# Tuning a minibinder against a bacterial anti-sigma factor antagonist

The target, a bacterial anti-sigma factor antagonist: MTVSLRGTREVRDKYQIFRLTGLLDAFSEPTFCKVIEGYVEQGPKDVIISLAQIDFIDSSGLGALVKLVKKAKTEGGSLQIVTNARVTQTVKLVRLEKFFSLRSTLEAAIEYLEKA

The starting binder, 63 residues long: MKLSEKYPDAKVLIEFNKQGRGTINMKPPNSGIDELIFGPKPEELDEAQDLMEEYYKEWLAQQ

Here is the predicted structure of the unmutated complex.
Amino acid sequence: MTVSLRGTREVRDKYQIFRLTGLLDAFSEPTFCKVIEGYVEQGPKDVIISLAQIDFIDSSGLGALVKLVKKAKTEGGSLQIVTNARVTQTVKLVRLEKFFSLRSTLEAAIEYLEKA
Amino acid sequence: MKLSEKYPDAKVLIEFNKQGRGTINMKPPNSGIDELIFGPKPEELDEAQDLMEEYYKEWLAQQ
Repeated sequence: MTVSLRGTREVRDKYQIFRLTGLLDAFSEPTFCKVIEGYVEQGPKDVIISLAQIDFIDSSGLGALVKLVKKAKTEGGSLQIVTNARVTQTVKLVRLEKFFSLRSTLEAAIEYLEKA
Repeated sequence: MKLSEKYPDAKVLIEFNKQGRGTINMKPPNSGIDELIFGPKPEELDEAQDLMEEYYKEWLAQQ
């Protein structure tokens, strides 16, 4: 068996951080999306999802991220996405770069939330 | 042996969605960080737990 998607969750006072590795695609996104939605409902409403170490993402994975942006907003928070070159390229191909809050590093995402 | 029995100080949660896909969450004691594995089917659960144990041992070695 090959685990396709894994990561870590770190909770801070006013936001939570998910760092992902592996494949975010049609096979992994339903479980991923449902789990993150549950954590947004039960925990801090400002969320950082780091894809800096993600191995692969496709349109299904981006669809999950769209749902999560909407979920965070519904809960009164926001979603920051730490990207890499491949993720940014994929986001641009489907013209979602202005919909997502993309940050180049985890530190930048944290600074954004801590100054807000 | 189940992860929760082998590592009683950690909190382990295993859940499955309606499509039969699971999530393993393992939270070390006194840690603000959870390890997560997404997507194992029920028949893959033993292997996913072994992998989670491997990740948890790596975390312990770094403390």

The site combined an exposed strand edge, from target Leu5 to Val11, with a neighbouring helix bearing Thr31, Phe32, Val35 and Tyr39. The binder's third strand paired with that edge through the backbones of Asp34, Leu36 and Phe38, laying the latter two side chains against a largely hydrophobic surface. A binder helix reached target Met1 and Arg6.

Nothing was measured experimentally; all structures and binding effects were computational predictions. Each round was built on, and compared with, the best design so far, called the baseline.

## Round 1

With threonine in place of binder Asp34, the predicted interface became neither stronger nor weaker. Threonine kept the backbone hydrogen bond to target Arg9 but could not form the salt bridge, and binder Gly32 lost its bond to target Val11. The salt bridge seemed dispensable here, as exposed ion pairs often are.

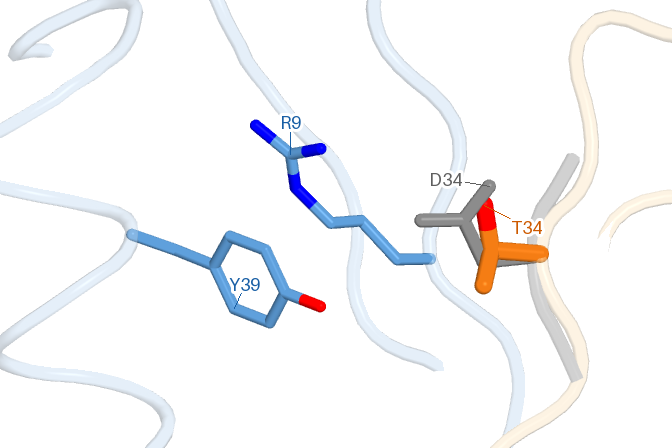
Threonine in place of binder Asp34 near target Arg9 and Tyr39, with the old side chain gray, the new one orange and target residues blue. These views use one predicted model apiece and draw its polar contacts as dashes; the text goes by what most predictions agree on, which may be fewer bonds.

## Round 2

With aspartate in place of Gly32, the binder was predicted to hold the target about as tightly. This loop position kept its backbone bond to target Val11, and the carboxylate added no contact. The starting design remained the baseline.

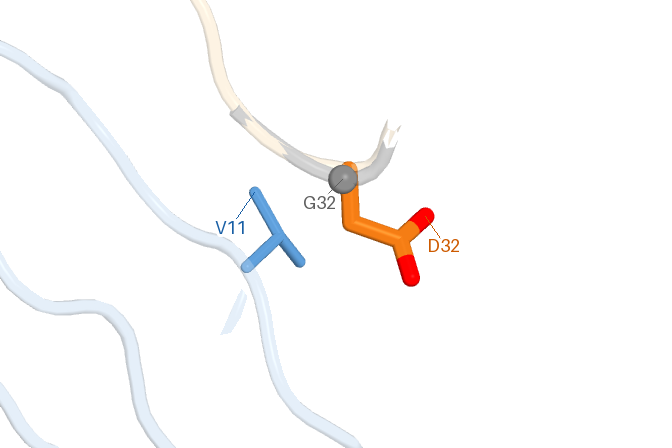
Aspartate in place of binder Gly32, beside target Val11.

## Round 3

For histidine in place of binder Ile33, glutamate in place of Phe38 and aspartate in place of Tyr55, the prediction was much weaker binding. No reliable bound arrangement emerged. Previously, Ile33 had rested against target Thr8 and Glu10, Tyr55 against Arg6, and Phe38 among Leu5, Arg6, Thr31, Phe32 and Val35. Putting a charge into that last, mostly nonpolar pocket was plausibly costly, though the substitutions were not tested separately.

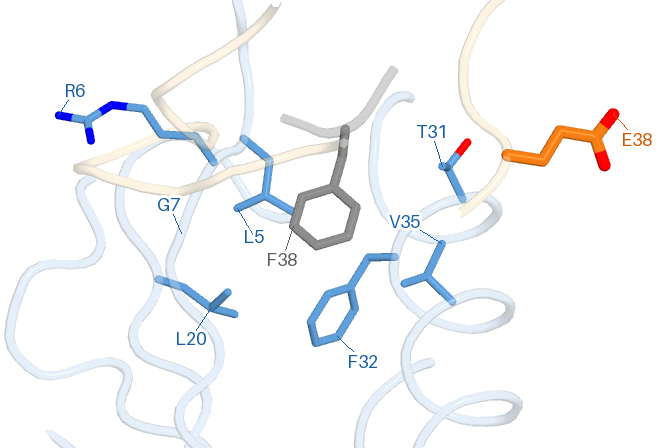
Glutamate in place of binder Phe38, overlaid on the earlier pose among target Leu5, Thr31, Phe32 and Val35.

## Round 4

With asparagine in place of binder Gly32, the modelled interface became stronger. The existing backbone bond to target Val11 survived, and the new side chain also bonded to that residue's backbone. An amide can donate a hydrogen bond whereas a carboxylate cannot, which may explain why aspartate had not helped. Asn32 entered the baseline.

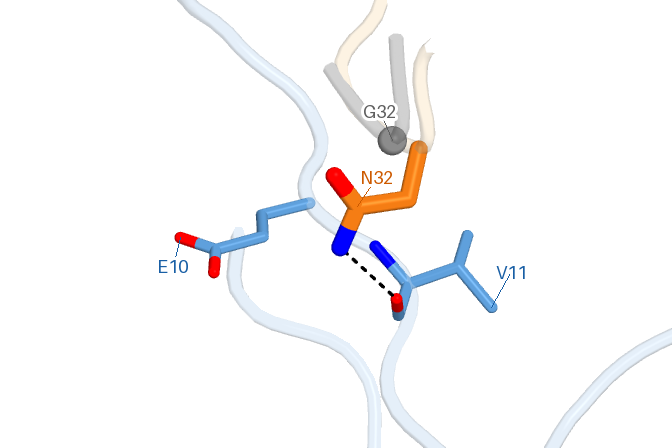
Asparagine in place of binder Gly32, beside target Glu10 and Val11.

## Round 5

Given methionine in place of Ile37 and isoleucine in place of Glu47, the binder was expected to bind about as tightly. Methionine took over the contact with target Val3, while position 47 let go of target Met1, suggesting that this terminal contact contributed little. Neither substitution was kept.

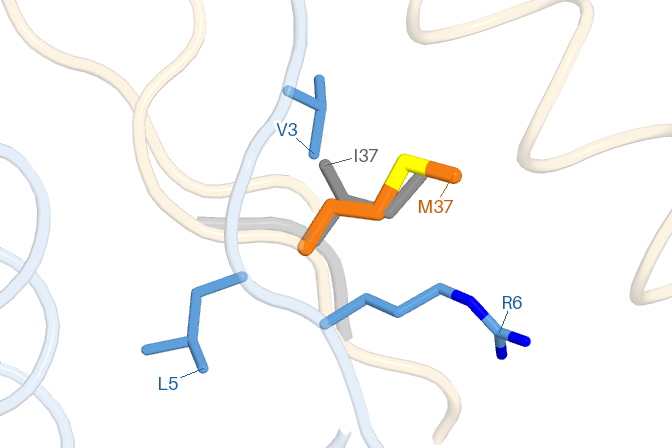
Methionine in place of binder Ile37, near target Val3, Leu5 and Arg6.

## Round 6

Isoleucine in place of binder Ala48 left predicted binding far below the baseline. The alanine had only grazed target Met1 and Val3, and the variant could not be placed on the target with confidence. Such slight contacts did not explain the loss; perhaps the bulky, branched side chain disturbed the seating of the binder's helix.

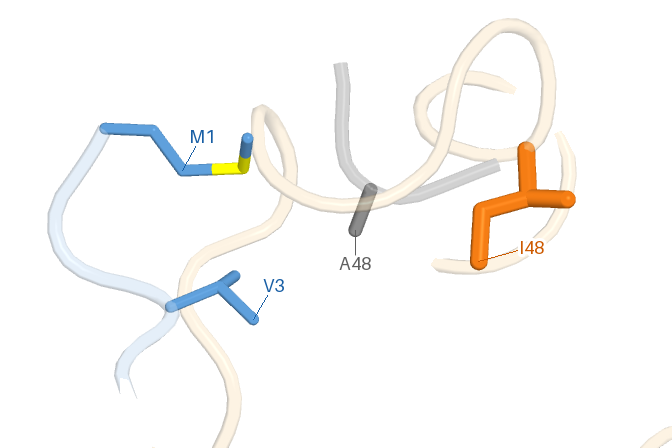
Isoleucine in place of binder Ala48, overlaid on the earlier pose near target Met1 and Val3.

## Round 7

With isoleucine in place of binder Asn32, the computed interface weakened. Isoleucine leaned against target Glu10, and binder Leu36 gained contact with target Arg9, but the hydrogen bonds to Val11 disappeared. The added packing apparently could not replace them, and Asn32 stayed.

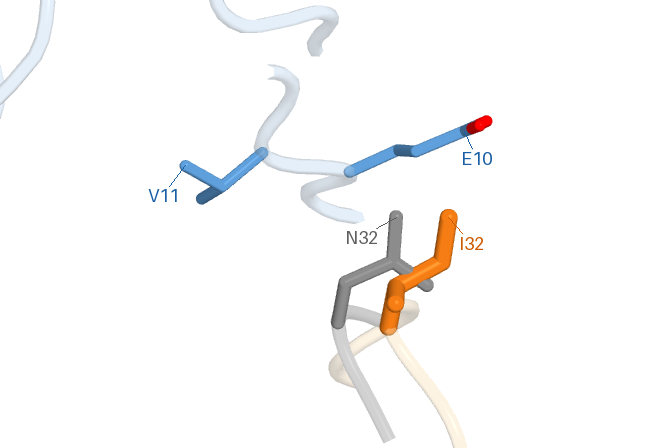
Isoleucine in place of binder Asn32, beside target Glu10 and Val11.

## Round 8

Carrying lysine in place of Glu47, the binder was modelled as binding about as tightly. Contact with target Met1 gave way to a faint brush with Thr2. Tolerance of a reversed charge again suggested an undemanding position, and the baseline stood.

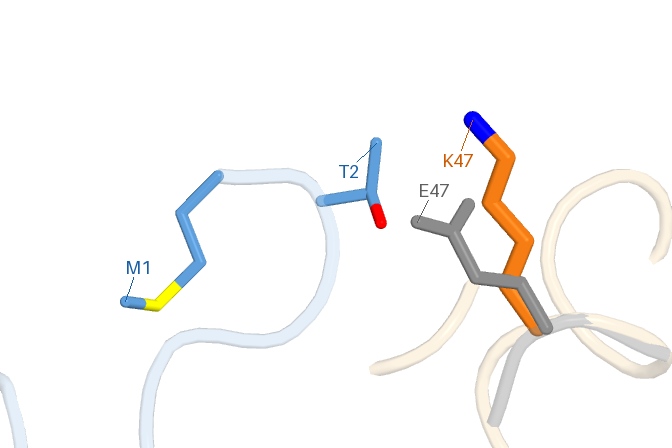
Lysine in place of binder Glu47, near target Met1 and Thr2.

## Round 9

For tyrosine in place of binder Phe38, predicted binding was essentially unchanged. The residue kept its backbone bond to target Leu5 and its ring stayed in the pocket, trading Thr31 for Leu20. Elsewhere, binder Glu44 lost a bond to the backbone of target Thr2. The pocket seemed to accept either aromatic ring, and Phe38 was retained.

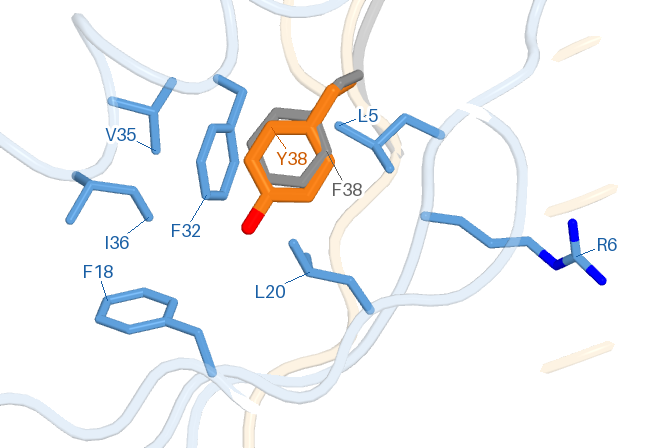
Tyrosine in place of binder Phe38, among target Leu5, Leu20, Phe32 and Val35.

## Round 10

With isoleucine in place of binder Asn25, the predicted interface became much stronger. On the binder's second strand, a hydrogen bond to target Tyr39 gave way to light contact with Val35 and Tyr39. Binder Arg21 settled against target Phe27, while binder Pro40 and Glu44 lost contacts with target Val3 and Thr2, respectively.

These exchanges hardly accounted for so large a gain. Isoleucine favours strands and may have steadied the sheet while suiting its nonpolar neighbours. Ile25 was carried forward.

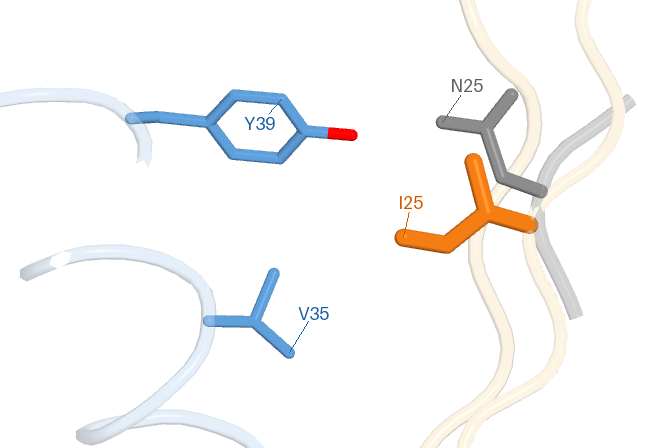
Isoleucine in place of binder Asn25, near target Val35 and Tyr39.

## Round 11

With valine in place of Arg21, tyrosine in place of Leu36 and histidine in place of Glu47, the binder was predicted to bind far less tightly. Val21 met target Thr31 instead of Phe27, and His47 kept the Met1 contact. Tyr36 retained its backbone pairing but left target Phe18 for Gly7, Arg9, Val35 and a hydrogen bond to Tyr39.

Binder Glu35 and Glu58 gained salt bridges to target Arg6, while the bridge to Arg9 vanished, as did packing by binder Thr23 and Ile33. The larger ring may have shifted the interface, but no single substitution could be blamed. All were discarded.

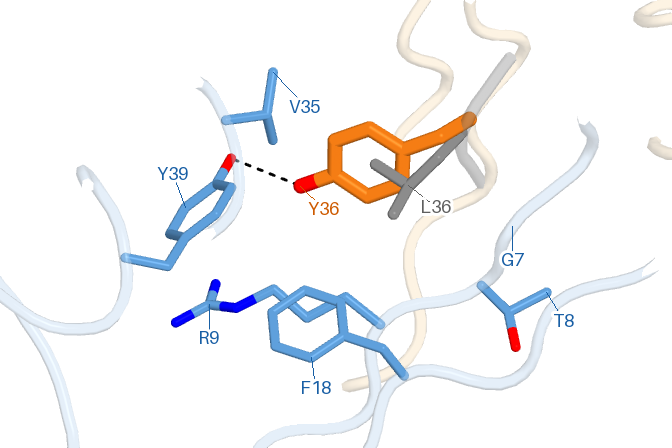
Tyrosine in place of binder Leu36, among target Gly7, Arg9, Phe18, Val35 and Tyr39.

## Round 12

Alanine in place of binder Ile25, together with phenylalanine in place of Asn32, sharply lowered computed binding. Ala25 only skimmed target Tyr39 and no longer reached Val35. Binder Phe32 kept the backbone pairing with target Val11 but lacked the side-chain bond. Extra packing along the third strand did not compensate. Both earlier gains had been removed at once, so either could have mattered, and the baseline stood.

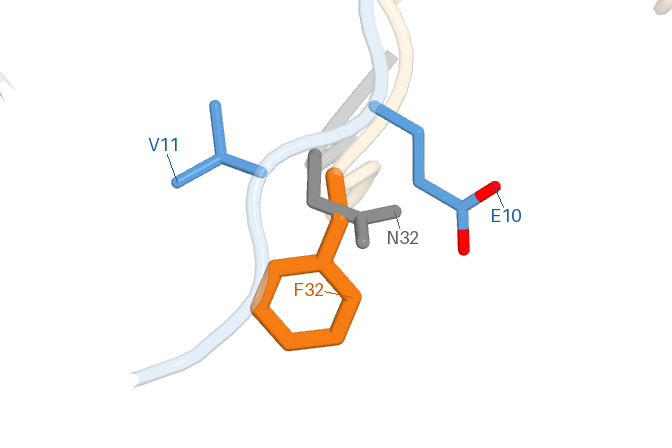
Phenylalanine in place of binder Asn32, beside target Glu10 and Val11.

## Round 13

With tryptophan in place of binder Arg21, the modelled interface became weaker. Both side chains lay against target Phe27, and the variant even added contacts elsewhere, with target Gly7, Val3 and Thr2, leaving the loss unexplained. A flexible cation may suit that aromatic ring better than a bulky indole. Arg21 stayed.

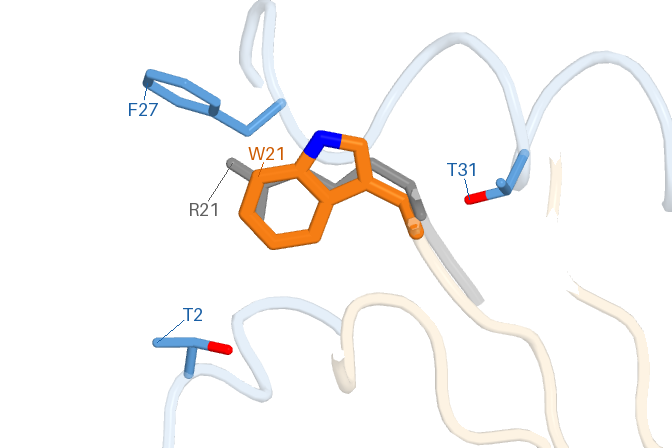
Tryptophan in place of binder Arg21, near target Thr2, Phe27 and Thr31.

## Round 14

Given histidine in place of Lys27 and leucine in place of Glu35, the binder was expected to bind much more tightly. Position 27 made no lasting target contact before or after, and position 35 still only brushed target Gly7 and Thr8. Nearby, binder Asp34, Leu36 and Ile37 gained packing against target Arg9, Gly7 and Val3, respectively, while Ile33 left Thr8. The benefit may have been indirect, through a better-seated strand, and could not be assigned to either substitution. Both joined the baseline.

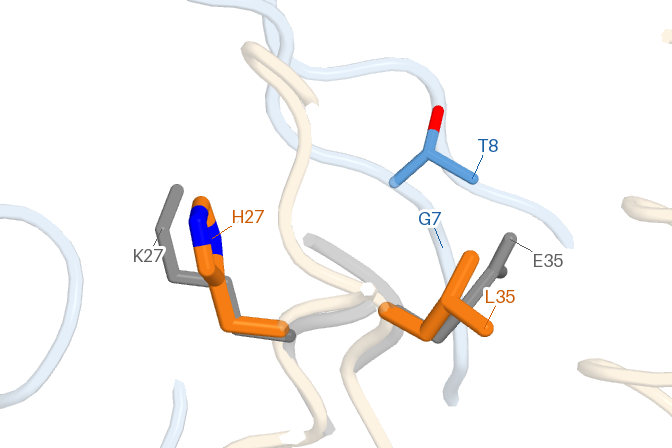
Leucine in place of binder Glu35 and histidine in place of Lys27, with target Gly7 and Thr8.

## Round 15

For threonine in place of binder Ile33, lysine in place of Glu54 and methionine in place of Tyr55, predicted binding improved on the baseline. Thr33 gave up target Glu10 and scarcely reached Arg9, while position 54 remained without a stable contact. Met55 lay across target Arg6 and also Gly7.

Binder Leu35, Leu36 and Leu51 gained packing with target Thr8, Tyr39 and Arg6, respectively, although binder Ile25, Leu36 and Pro40 shed other contacts. Flexible methionine may have let the helix settle closer, but its effect was not isolated. All three were kept.

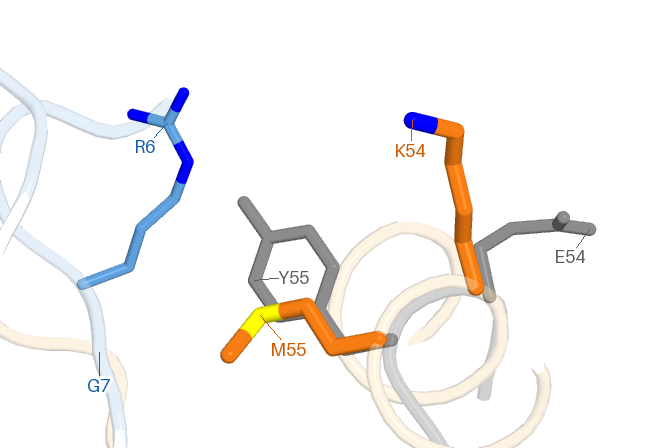
Methionine in place of binder Tyr55 and lysine in place of Glu54, with target Arg6 and Gly7.

## Round 16

With tyrosine in place of binder Glu44, the computed interface stayed about as strong. Glutamate had lain at the fringe, by target Met1 and Thr2, and tyrosine found no steady partner. Binder Met55 lost contact with target Gly7 at no evident cost. The substitution was not adopted.

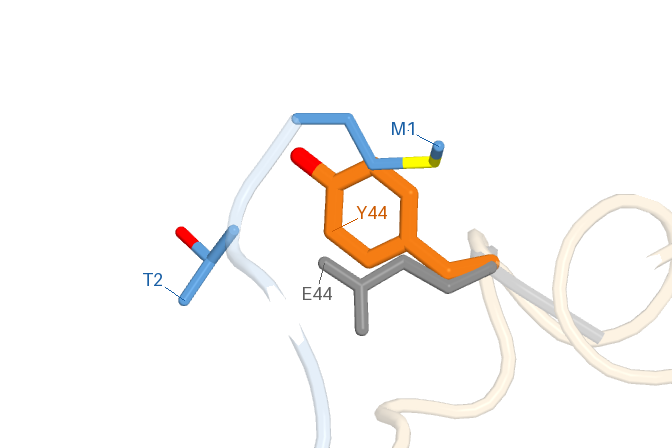
Tyrosine in place of binder Glu44, near target Met1 and Thr2.

## What the target wants from a binder

The best design came from round 15, with predicted binding far stronger than the start's. It carried Ile25, His27, Asn32, Thr33, Leu35, Lys54 and Met55.

Its sequence: MKLSEKYPDAKVLIEFNKQGRGTIIMHPPNSNTDLLIFGPKPEELDEAQDLMEKMYKEWLAQQ

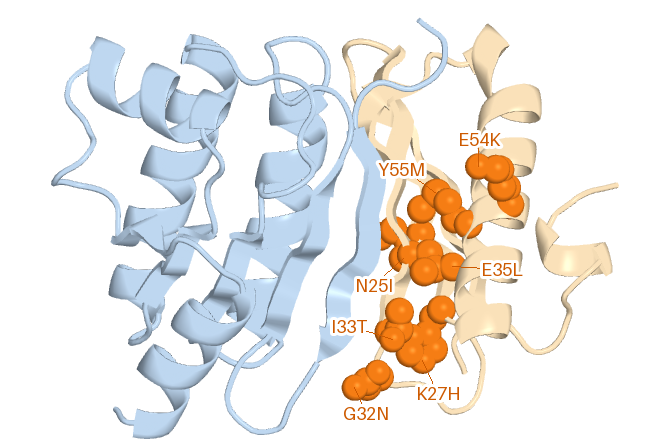
The final complex, with the target pale blue, the binder pale orange and side chains that differ from the start as orange spheres.

The predictions favoured a binder that extended the target's sheet, pairing positions 32, 34, 36 and 38 with target Val11, Arg9, Gly7 and Leu5. Position 32 did best with an amide that also bonded to the target backbone. Leucine at 36 covered target Phe18 and Tyr39, and an aromatic ring at 38 filled the pocket by Leu5, Phe32 and Val35.

Around this core, they preferred isoleucine at binder position 25 and arginine at 21, facing target Phe27. Leucine at 35 and methionine at 55 supplied nonpolar cover along the target strand, though each was favoured only as part of a combination. Binder positions 44 and 47 were permissive, and the charge at 34 appeared optional.

The predictions argued against isoleucine at 32 or 48 and tryptophan at 21. Less certainly, because other substitutions came with them, they also disfavoured a charge at 38, tyrosine at 36, phenylalanine at 32 and alanine at 25.